# Nanobody variants against a Paracoccus DUF4174 protein

The N-terminal methionine of the target, a DUF4174 domain-containing protein from Paracoccus, lay against the framework of a 120-residue nanobody. The segment following it paired with the binder's CDR2, backbone to backbone. All structures and binding effects described here were computed, and none is an experimental observation.

Target sequence: MTERVVTIPMADVDMDELRWKSRPVVILARDQEDPRVAEQIAMLNAAAHGMGERDMPVLTDFGGDTGFELRLLGRDGTLKQRFDAPAPAETLFGIVDSMPMRQEEMKD

Starting binder: QGQLVESGGGLVQPGGSLRLSCADAGSIRDIDYIGWYRQAPGKERELVARIRILFTMLNADFVKGRFTISRDNAKSTLYLQMNSLKPEDTAMYYCAKSRTRSTKEDNLYWGQGTRVTVSA

A model of the two together, with the target as the first chain:
């Protein structure tokens, strides 16, 4: 079996429905052809199993005034970390794995 | 739980393509997993591809990129695009959904299936 992340435009998602069910990773850029977008997605795909295990959907938000930005949201919908360059999945996992709710999930 | 209805099967030559559809009358919010399974005559059902809705997708290695699973969330419809079809792909194709990551049996809700026949 081969596993990959699903990327979804943030406009196509009701963020209130993701709250408490997920830890979204949001990729922002002026346009989808920014090479850092493809770089970030490739990094996340390489760790797709770990992304799924931690309930980390990948959302995209293109067309705004923001240059490349990566945001990690917690299950409560609040911003936990922001990056201005592609970040390795392991960096994101380190932040997620330090969260109390994640530590409770890991007890079984 | 709604009934799953598959469509799009048929008879096709080797190398051809088919697009299977699975209409799900149930709410997307209550189902975490939906996927395609197949059963050839005399064989066990096997997972072809599965989506964990909004998160990840899995594909069986035996299709080697020839099949693409996708979902239209607004229409609650699951698709399987099947390219470069081989006689070995001949089977009943089933849509199945689950609230859990289990790929087996008792926790899956099955459709009735659609037949795919690949023959010269």
């Amino acid at each position: 079996m081969t596993e990959r992340v699903v990327t979804i435009p943030m406009a196509d998602v009701d963020m209130d429905e993701l709250r408490w069910k997920s830890r979204p990773v949001v990729i922002l850029a002026r346009d989808q052809e920014d090479p850092r977008v493809a770089e970030q997605i490739a990094m996340l795909n390489a760790a797709a199993h770990g992304m799924g295990e931690r309930d980390m959907p990948v959302l995209t938000d293109f067309g705004g005034d923001t240059g490349f930005e990566l945001r990690l949201l917690g299950r409560d919908g609040t911003l936990k970390q922001r990056f201005d360059a592609p970040a390795p999945a392991e960096t994101l996992f380190g932040i997620v794995d330090s969260m109390p709710m994640r530590q409770e999930e890991m007890k079984d | 739980q709604g009934q799953l209805v598959e469509s799009g099967g048929g008879l096709v030559q080797p190398g051809g393509s088919l697009r299977l559809s699975c209409a799900d009358a149930g709410s997307i919010r209550d189902i975490d997993y939906i996927g395609w399974y197949r059963q050839a005559p005399g064989k066990e059902r096997e997972l072809v591809a599965r989506i964990r809705i909004l998160f990840t997708m899995l594909n069986a290695d035996f299709v080697k990129g020839r099949f693409t699973i996708s979902r239209d969330n607004a229409k609650s419809t699951l698709y399987l695009q099947m390219n470069s079809l081989k006689p070995e792909d001949t089977a009943m194709y089933y849509c199945a959904k689950s609230r859990t990551r289990s790929t087996k049996e008792d926790n899956l809700y099955w459709g009735q299936g659609t037949r795919v026949t690949v023959s010269a």

Numbering runs sequentially along each chain. Each round was built on and compared with the reference, the best design up to that point.

## CDR1 and the CDR2 turn

Round 1 tested R29N, in summary a neutral change for predicted binding. The binder's Arg29 had formed a salt bridge with target Glu17, whereas Asn29 could not be placed reliably. The bridge seemed dispensable, and the starting design remained the reference.

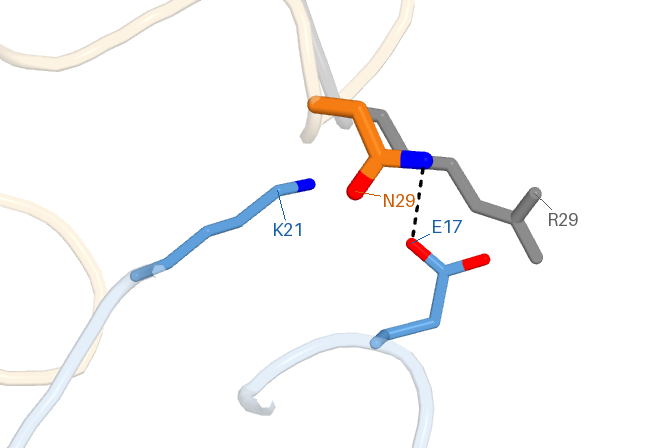
R29N near target Glu17 and Lys21, with the old side chain gray, the new one orange and target residues blue. In every panel, a dashed line is a polar contact in that particular model; the text goes by what most predictions agree on, which may be fewer bonds.

Carrying F55Y in round 2, the modelled complex appeared more stable than the reference. Both rings lay against target Ser22, Asp55, Met56 and Pro57, and the backbone hydrogen bond to target Val6 persisted. The binder's Thr56 lost its contact with target Arg4. These contacts did not explain the gain, but Tyr55 was carried forward.

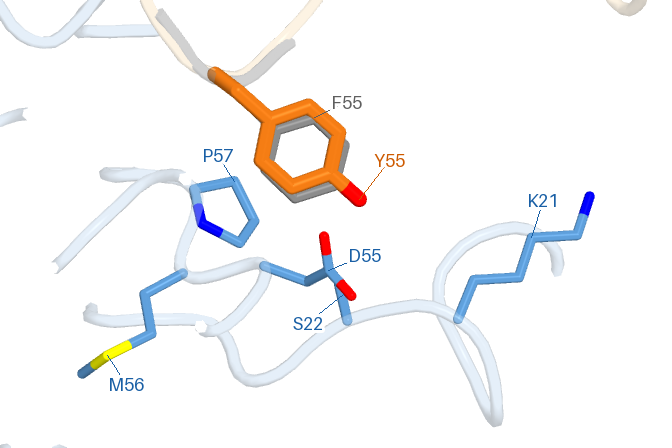
F55Y beside target Ser22, Asp55, Met56 and Pro57.

With L54Y+Y55N in place in round 3, the binder was predicted to bind far worse. Its Leu54 had touched target Ile8, and its Tyr55 had covered the patch around target Pro57. Neither replacement had a dependable position, and their effects could not be separated.

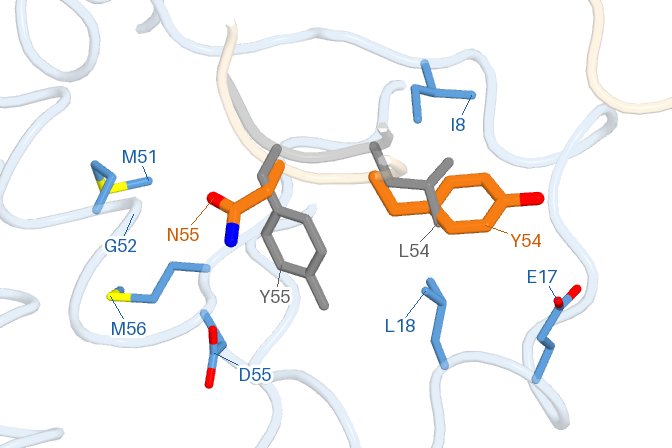
L54Y+Y55N with target Ile8, Leu18, Asp55 and Met56.

## The paired strand and its flanks

For predicted binding, Y55G+N59Q in round 4 was strongly beneficial and gave the new reference. The binder's Gly55 and Gln59 kept the backbone hydrogen bonds to target Val6 and Thr2, respectively. The ring contacts vanished, but binder Ile51, Ile53 and Leu54 gained contacts with target Val6, Ile8 and Leu18, in that order. This hydrophobic packing may have outweighed the loss of binder Arg29's salt bridge, Arg52's hydrogen bond to target Gly52 and Met57's contact with target Val6.

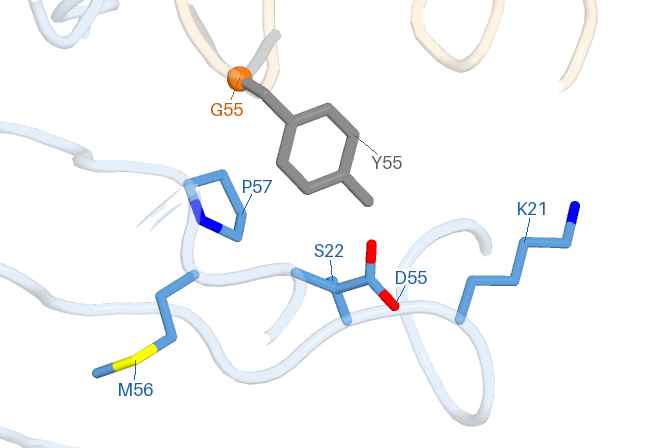
Y55G beside target Ser22, Asp55, Met56 and Pro57.

Round 5, L58V+Q59H, amounted to a predicted setback. The binder's Val58 still touched target Met1 and Glu3, and His59 retained the backbone bond to target Thr2. Among other shifts, binder Ile53 left target Ile8, Asp61 lost its hydrogen bond to target Thr2, and Arg101 moved its salt bridge from target Glu3 to Asp55. The cost may have been indirect.

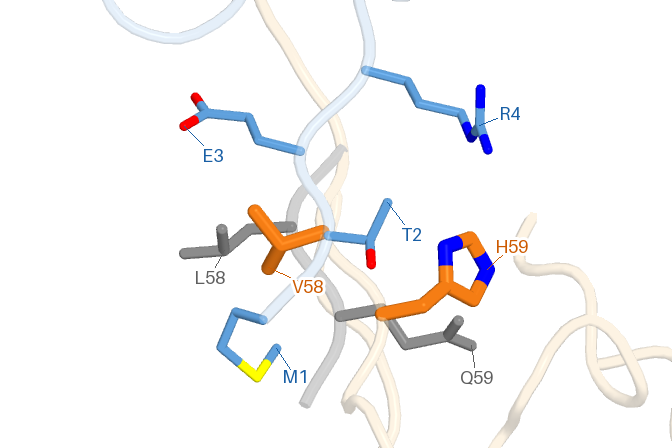
L58V+Q59H along target Met1, Thr2, Glu3 and Arg4.

Carrying L54D in round 6, the computed complex appeared far less stable than the reference. The binder's Leu54 had nestled among target Val13, Leu18 and Pro57, while the position of Asp54 was uncertain. A carboxylate would probably pay heavily for shedding water in such nonpolar surroundings.

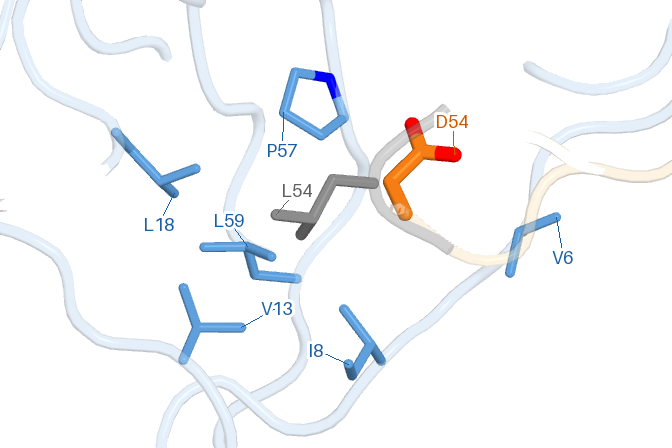
L54D laid onto the earlier design's pose, among target Val6, Ile8, Val13, Leu18, Pro57 and Leu59.

With G55Y in round 7, the binder was expected to bind far worse. The ring regained its old contacts, but binder Ile53 lost target Ile8, and Leu54 lost target Leu18 and Pro57. Because Gln59 stayed, this comparison isolated the value of Gly55. Having no side chain there plausibly let the neighbouring residues seat better.

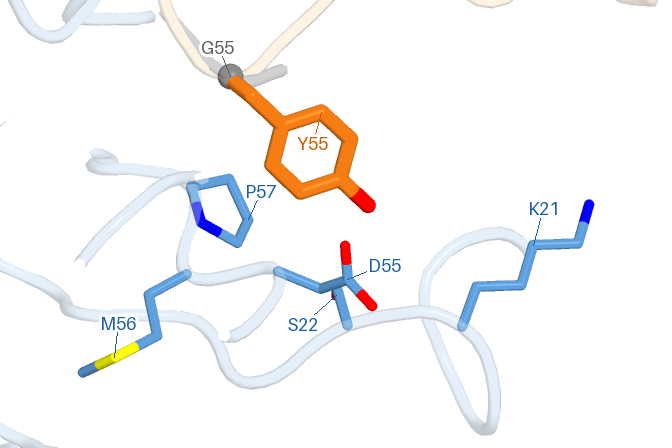
G55Y against target Ser22, Asp55, Met56 and Pro57.

For modelled binding, M57I in round 8 was strongly detrimental. The binder's Ile57 kept the backbone bond to target Arg4 and added packing against Arg4 and Val6. However, binder Ile53 and Leu54 lost target Ile8 and Pro57, respectively, and Arg101 lost its bridge to target Glu3. Branching close to the backbone may have displaced the strand.

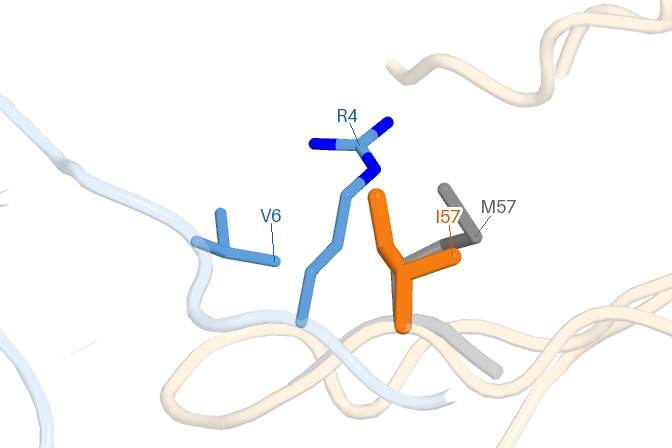
M57I next to target Arg4 and Val6.

The summary for I51S in round 9 was a large predicted setback. The binder's Ile51 had rested on target Val6, and Ser51 could not be located with confidence. A small polar side chain presumably made a poor cover for that valine.

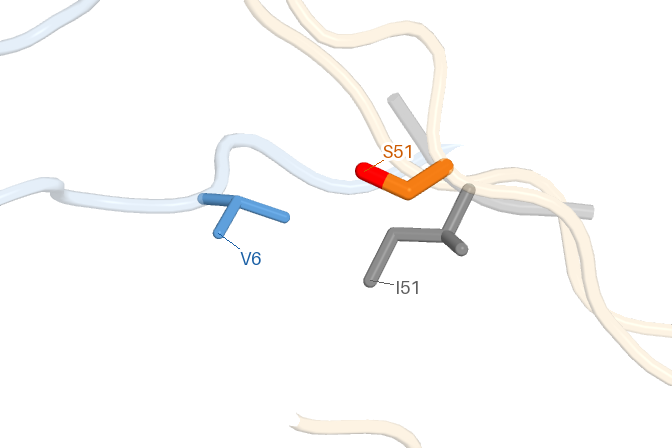
I51S opposite target Val6.

Carrying G55F+M57I in round 10, the modelled complex appeared less stable than the reference. Both new side chains added packing, Phe55 around target Pro57 and Ile57 on target Arg4 and Val6. Yet binder Ile51, Ile53 and Leu54 gave up the contacts gained in round 4. The contacts did not explain why the penalty was milder than for M57I alone.

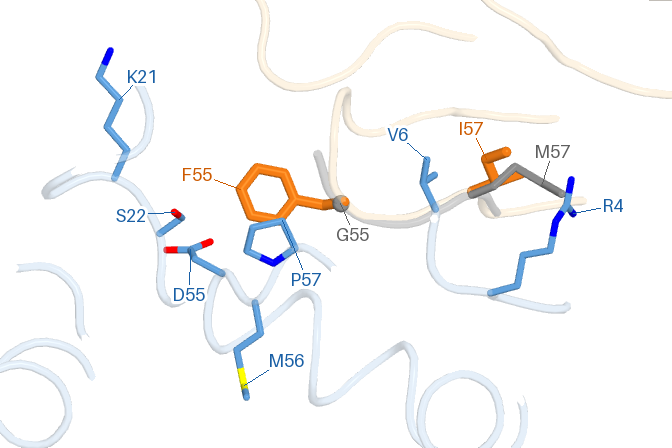
G55F+M57I with target Arg4, Val6, Ser22, Asp55 and Pro57.

With L54H+T56F in round 11, the binder was predicted to bind far worse. Its Thr56 had hydrogen-bonded to target Glu3 while lying along Glu3, Arg4 and Val5. Neither new residue was placed reliably. Phenylalanine lacks the hydroxyl and histidine is more polar than leucine, so either could have been responsible.

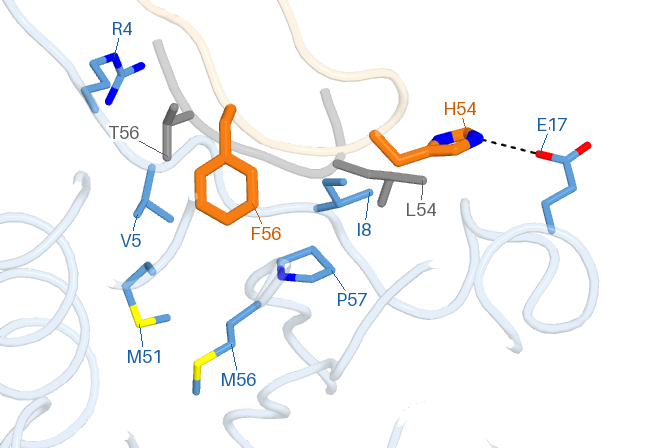
L54H+T56F near target Arg4, Val5, Ile8 and Pro57.

For computed binding, R52V+T56M in round 12 was highly detrimental. The pair removed both the charge that binder Arg52 offered target Asp55 and the Thr56 hydroxyl near target Glu3. The new arrangement was uncertain, although losing these polar groups was a plausible cause.

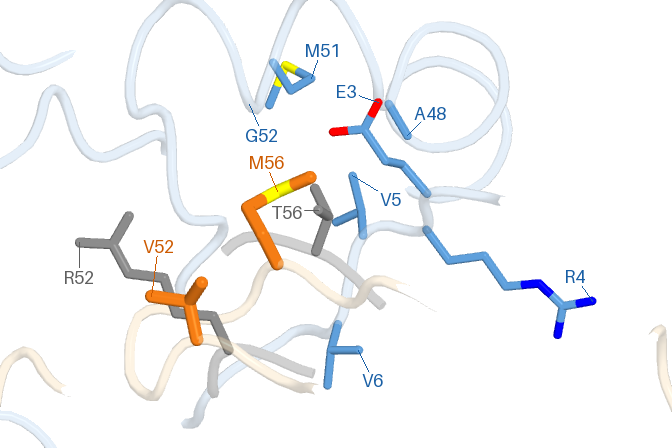
R52V+T56M with target Glu3, Arg4, Val5 and Gly52.

Round 13, L58Y+R101Q, came out as a large predicted setback. Binder Leu58 had touched target Met1 and Glu3, while Arg101 in CDR3 had a salt bridge to target Glu3 and a hydrogen bond to target His49. Neither replacement settled into a clear position. Added bulk, lost charge or both may have mattered.

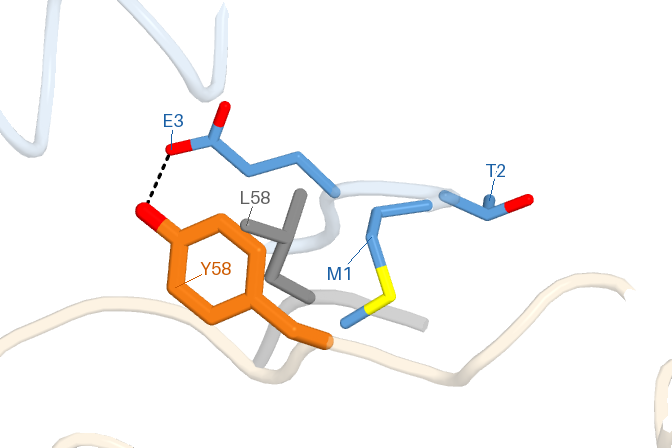
L58Y beside target Met1, Thr2 and Glu3.

Carrying G55M in round 14, the modelled complex appeared far less stable than the reference. The methionine reached target Asp55 and Pro57, and binder Arg29 recovered its salt bridge. But binder Ile53 and Leu54 again lost packing, and Arg101 lost its bridge to target Glu3. Even a flexible side chain seemed to crowd this turn.

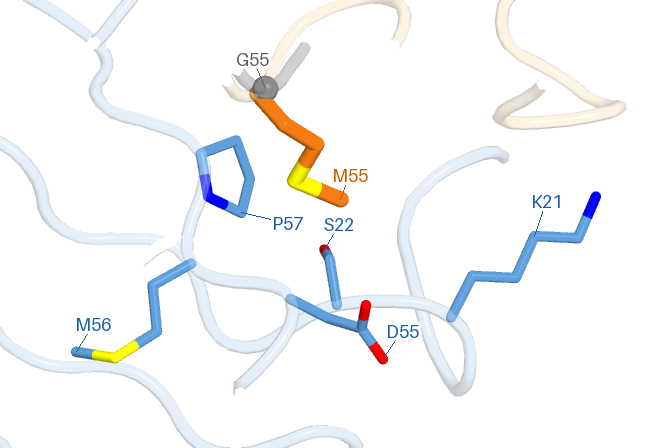
G55M near target Ser22, Asp55, Met56 and Pro57.

With L54Y+T56R in round 15, the binder was expected to bind far worse. Larger side chains replaced the leucine facing target Leu18 and the threonine bonded to target Glu3, and neither had a trustworthy placement. Crowding at either site was possible. The round 4 design remained the reference.

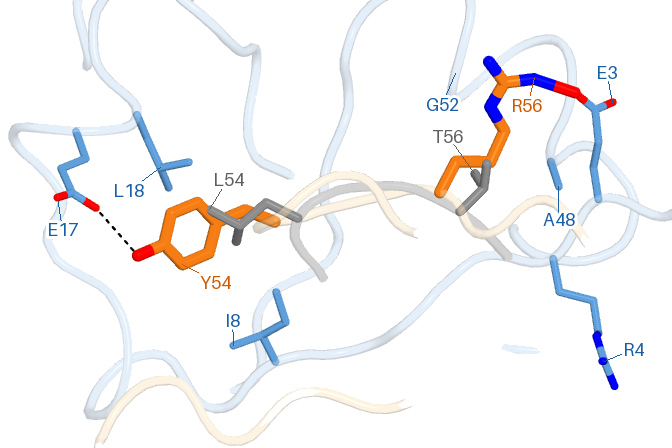
L54Y+T56R with target Glu3, Arg4, Ile8 and Leu18.

## The helices facing CDR1 and CDR3

For predicted binding, I31S in round 16 was strongly beneficial and was carried forward. The binder's Ile31 had only grazed target Lys21, whereas Ser31 hydrogen-bonded to target Glu17 through both backbone and side chain. A small hydroxyl-bearing residue probably suited this acidic neighbour better than a hydrocarbon did, even though binder Leu58 lost contact with target Met1.

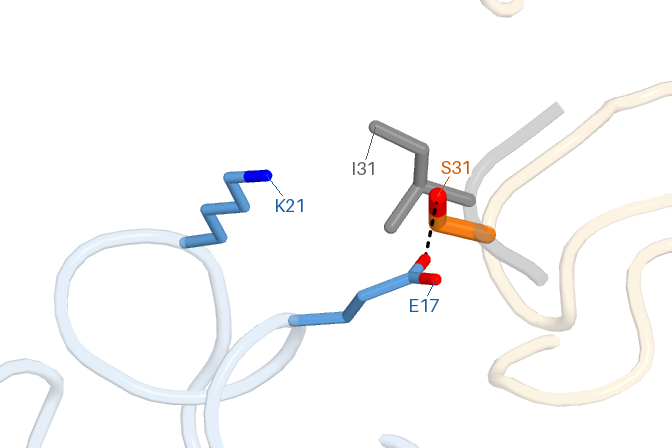
I31S beside target Glu17 and Lys21.

In summary, R101Y in round 17 was a large predicted setback. In the new reference, binder Arg101 hydrogen-bonded to the backbone of target Gly52 and lay against Gly52 and Glu53. The placement of Tyr101 was unresolved. A rigid, neutral ring presumably could not replace a flexible cation on this acidic surface.

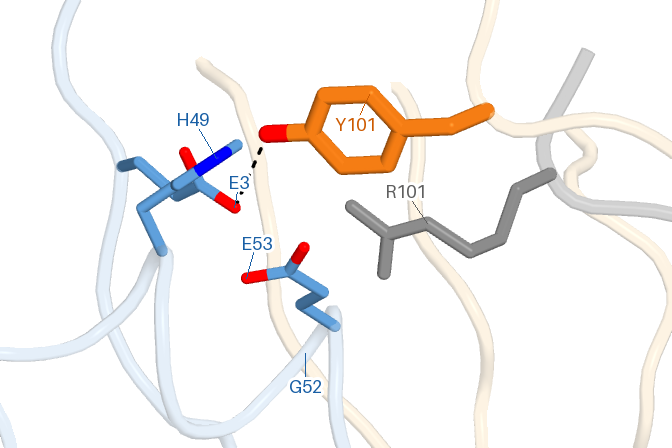
R101Y near target Glu3, His49, Gly52 and Glu53.

## The whole interface

The best design overall came from round 16. It differed from the start by I31S+F55G+N59Q and was predicted to bind far better, with a confidently modelled interface.

Final binder: QGQLVESGGGLVQPGGSLRLSCADAGSIRDSDYIGWYRQAPGKERELVARIRILGTMLQADFVKGRFTISRDNAKSTLYLQMNSLKPEDTAMYYCAKSRTRSTKEDNLYWGQGTRVTVSA

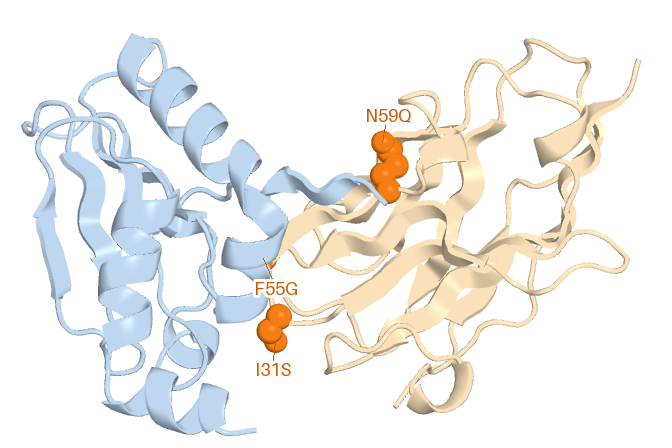
The final complex, with the target pale blue, the binder pale orange and side chains that differ from the start as orange spheres.

The predictions favor a binder whose positions 55, 57 and 59 pair through the backbone with target Val6, Arg4 and Thr2. Glycine is preferred at 55, and methionine over isoleucine at 57. Alongside, aliphatic side chains at binder positions 51, 53 and 54 cover target Val6, Ile8 and the patch around Leu18, while the framework meets target Met1.

The favored polar residues are Ser31 for target Glu17 and Arg101 for target Gly52 and Glu53. Thr56 for target Glu3 and Arg52 for target Asp55 also appear worth keeping, as do Leu58 and Gln59, although these were changed only in pairs. The predictions disfavor serine at 51, negative charge at 54, tyrosine at 101 and bulk at 55, where extra local contacts repeatedly came with poorer packing next door.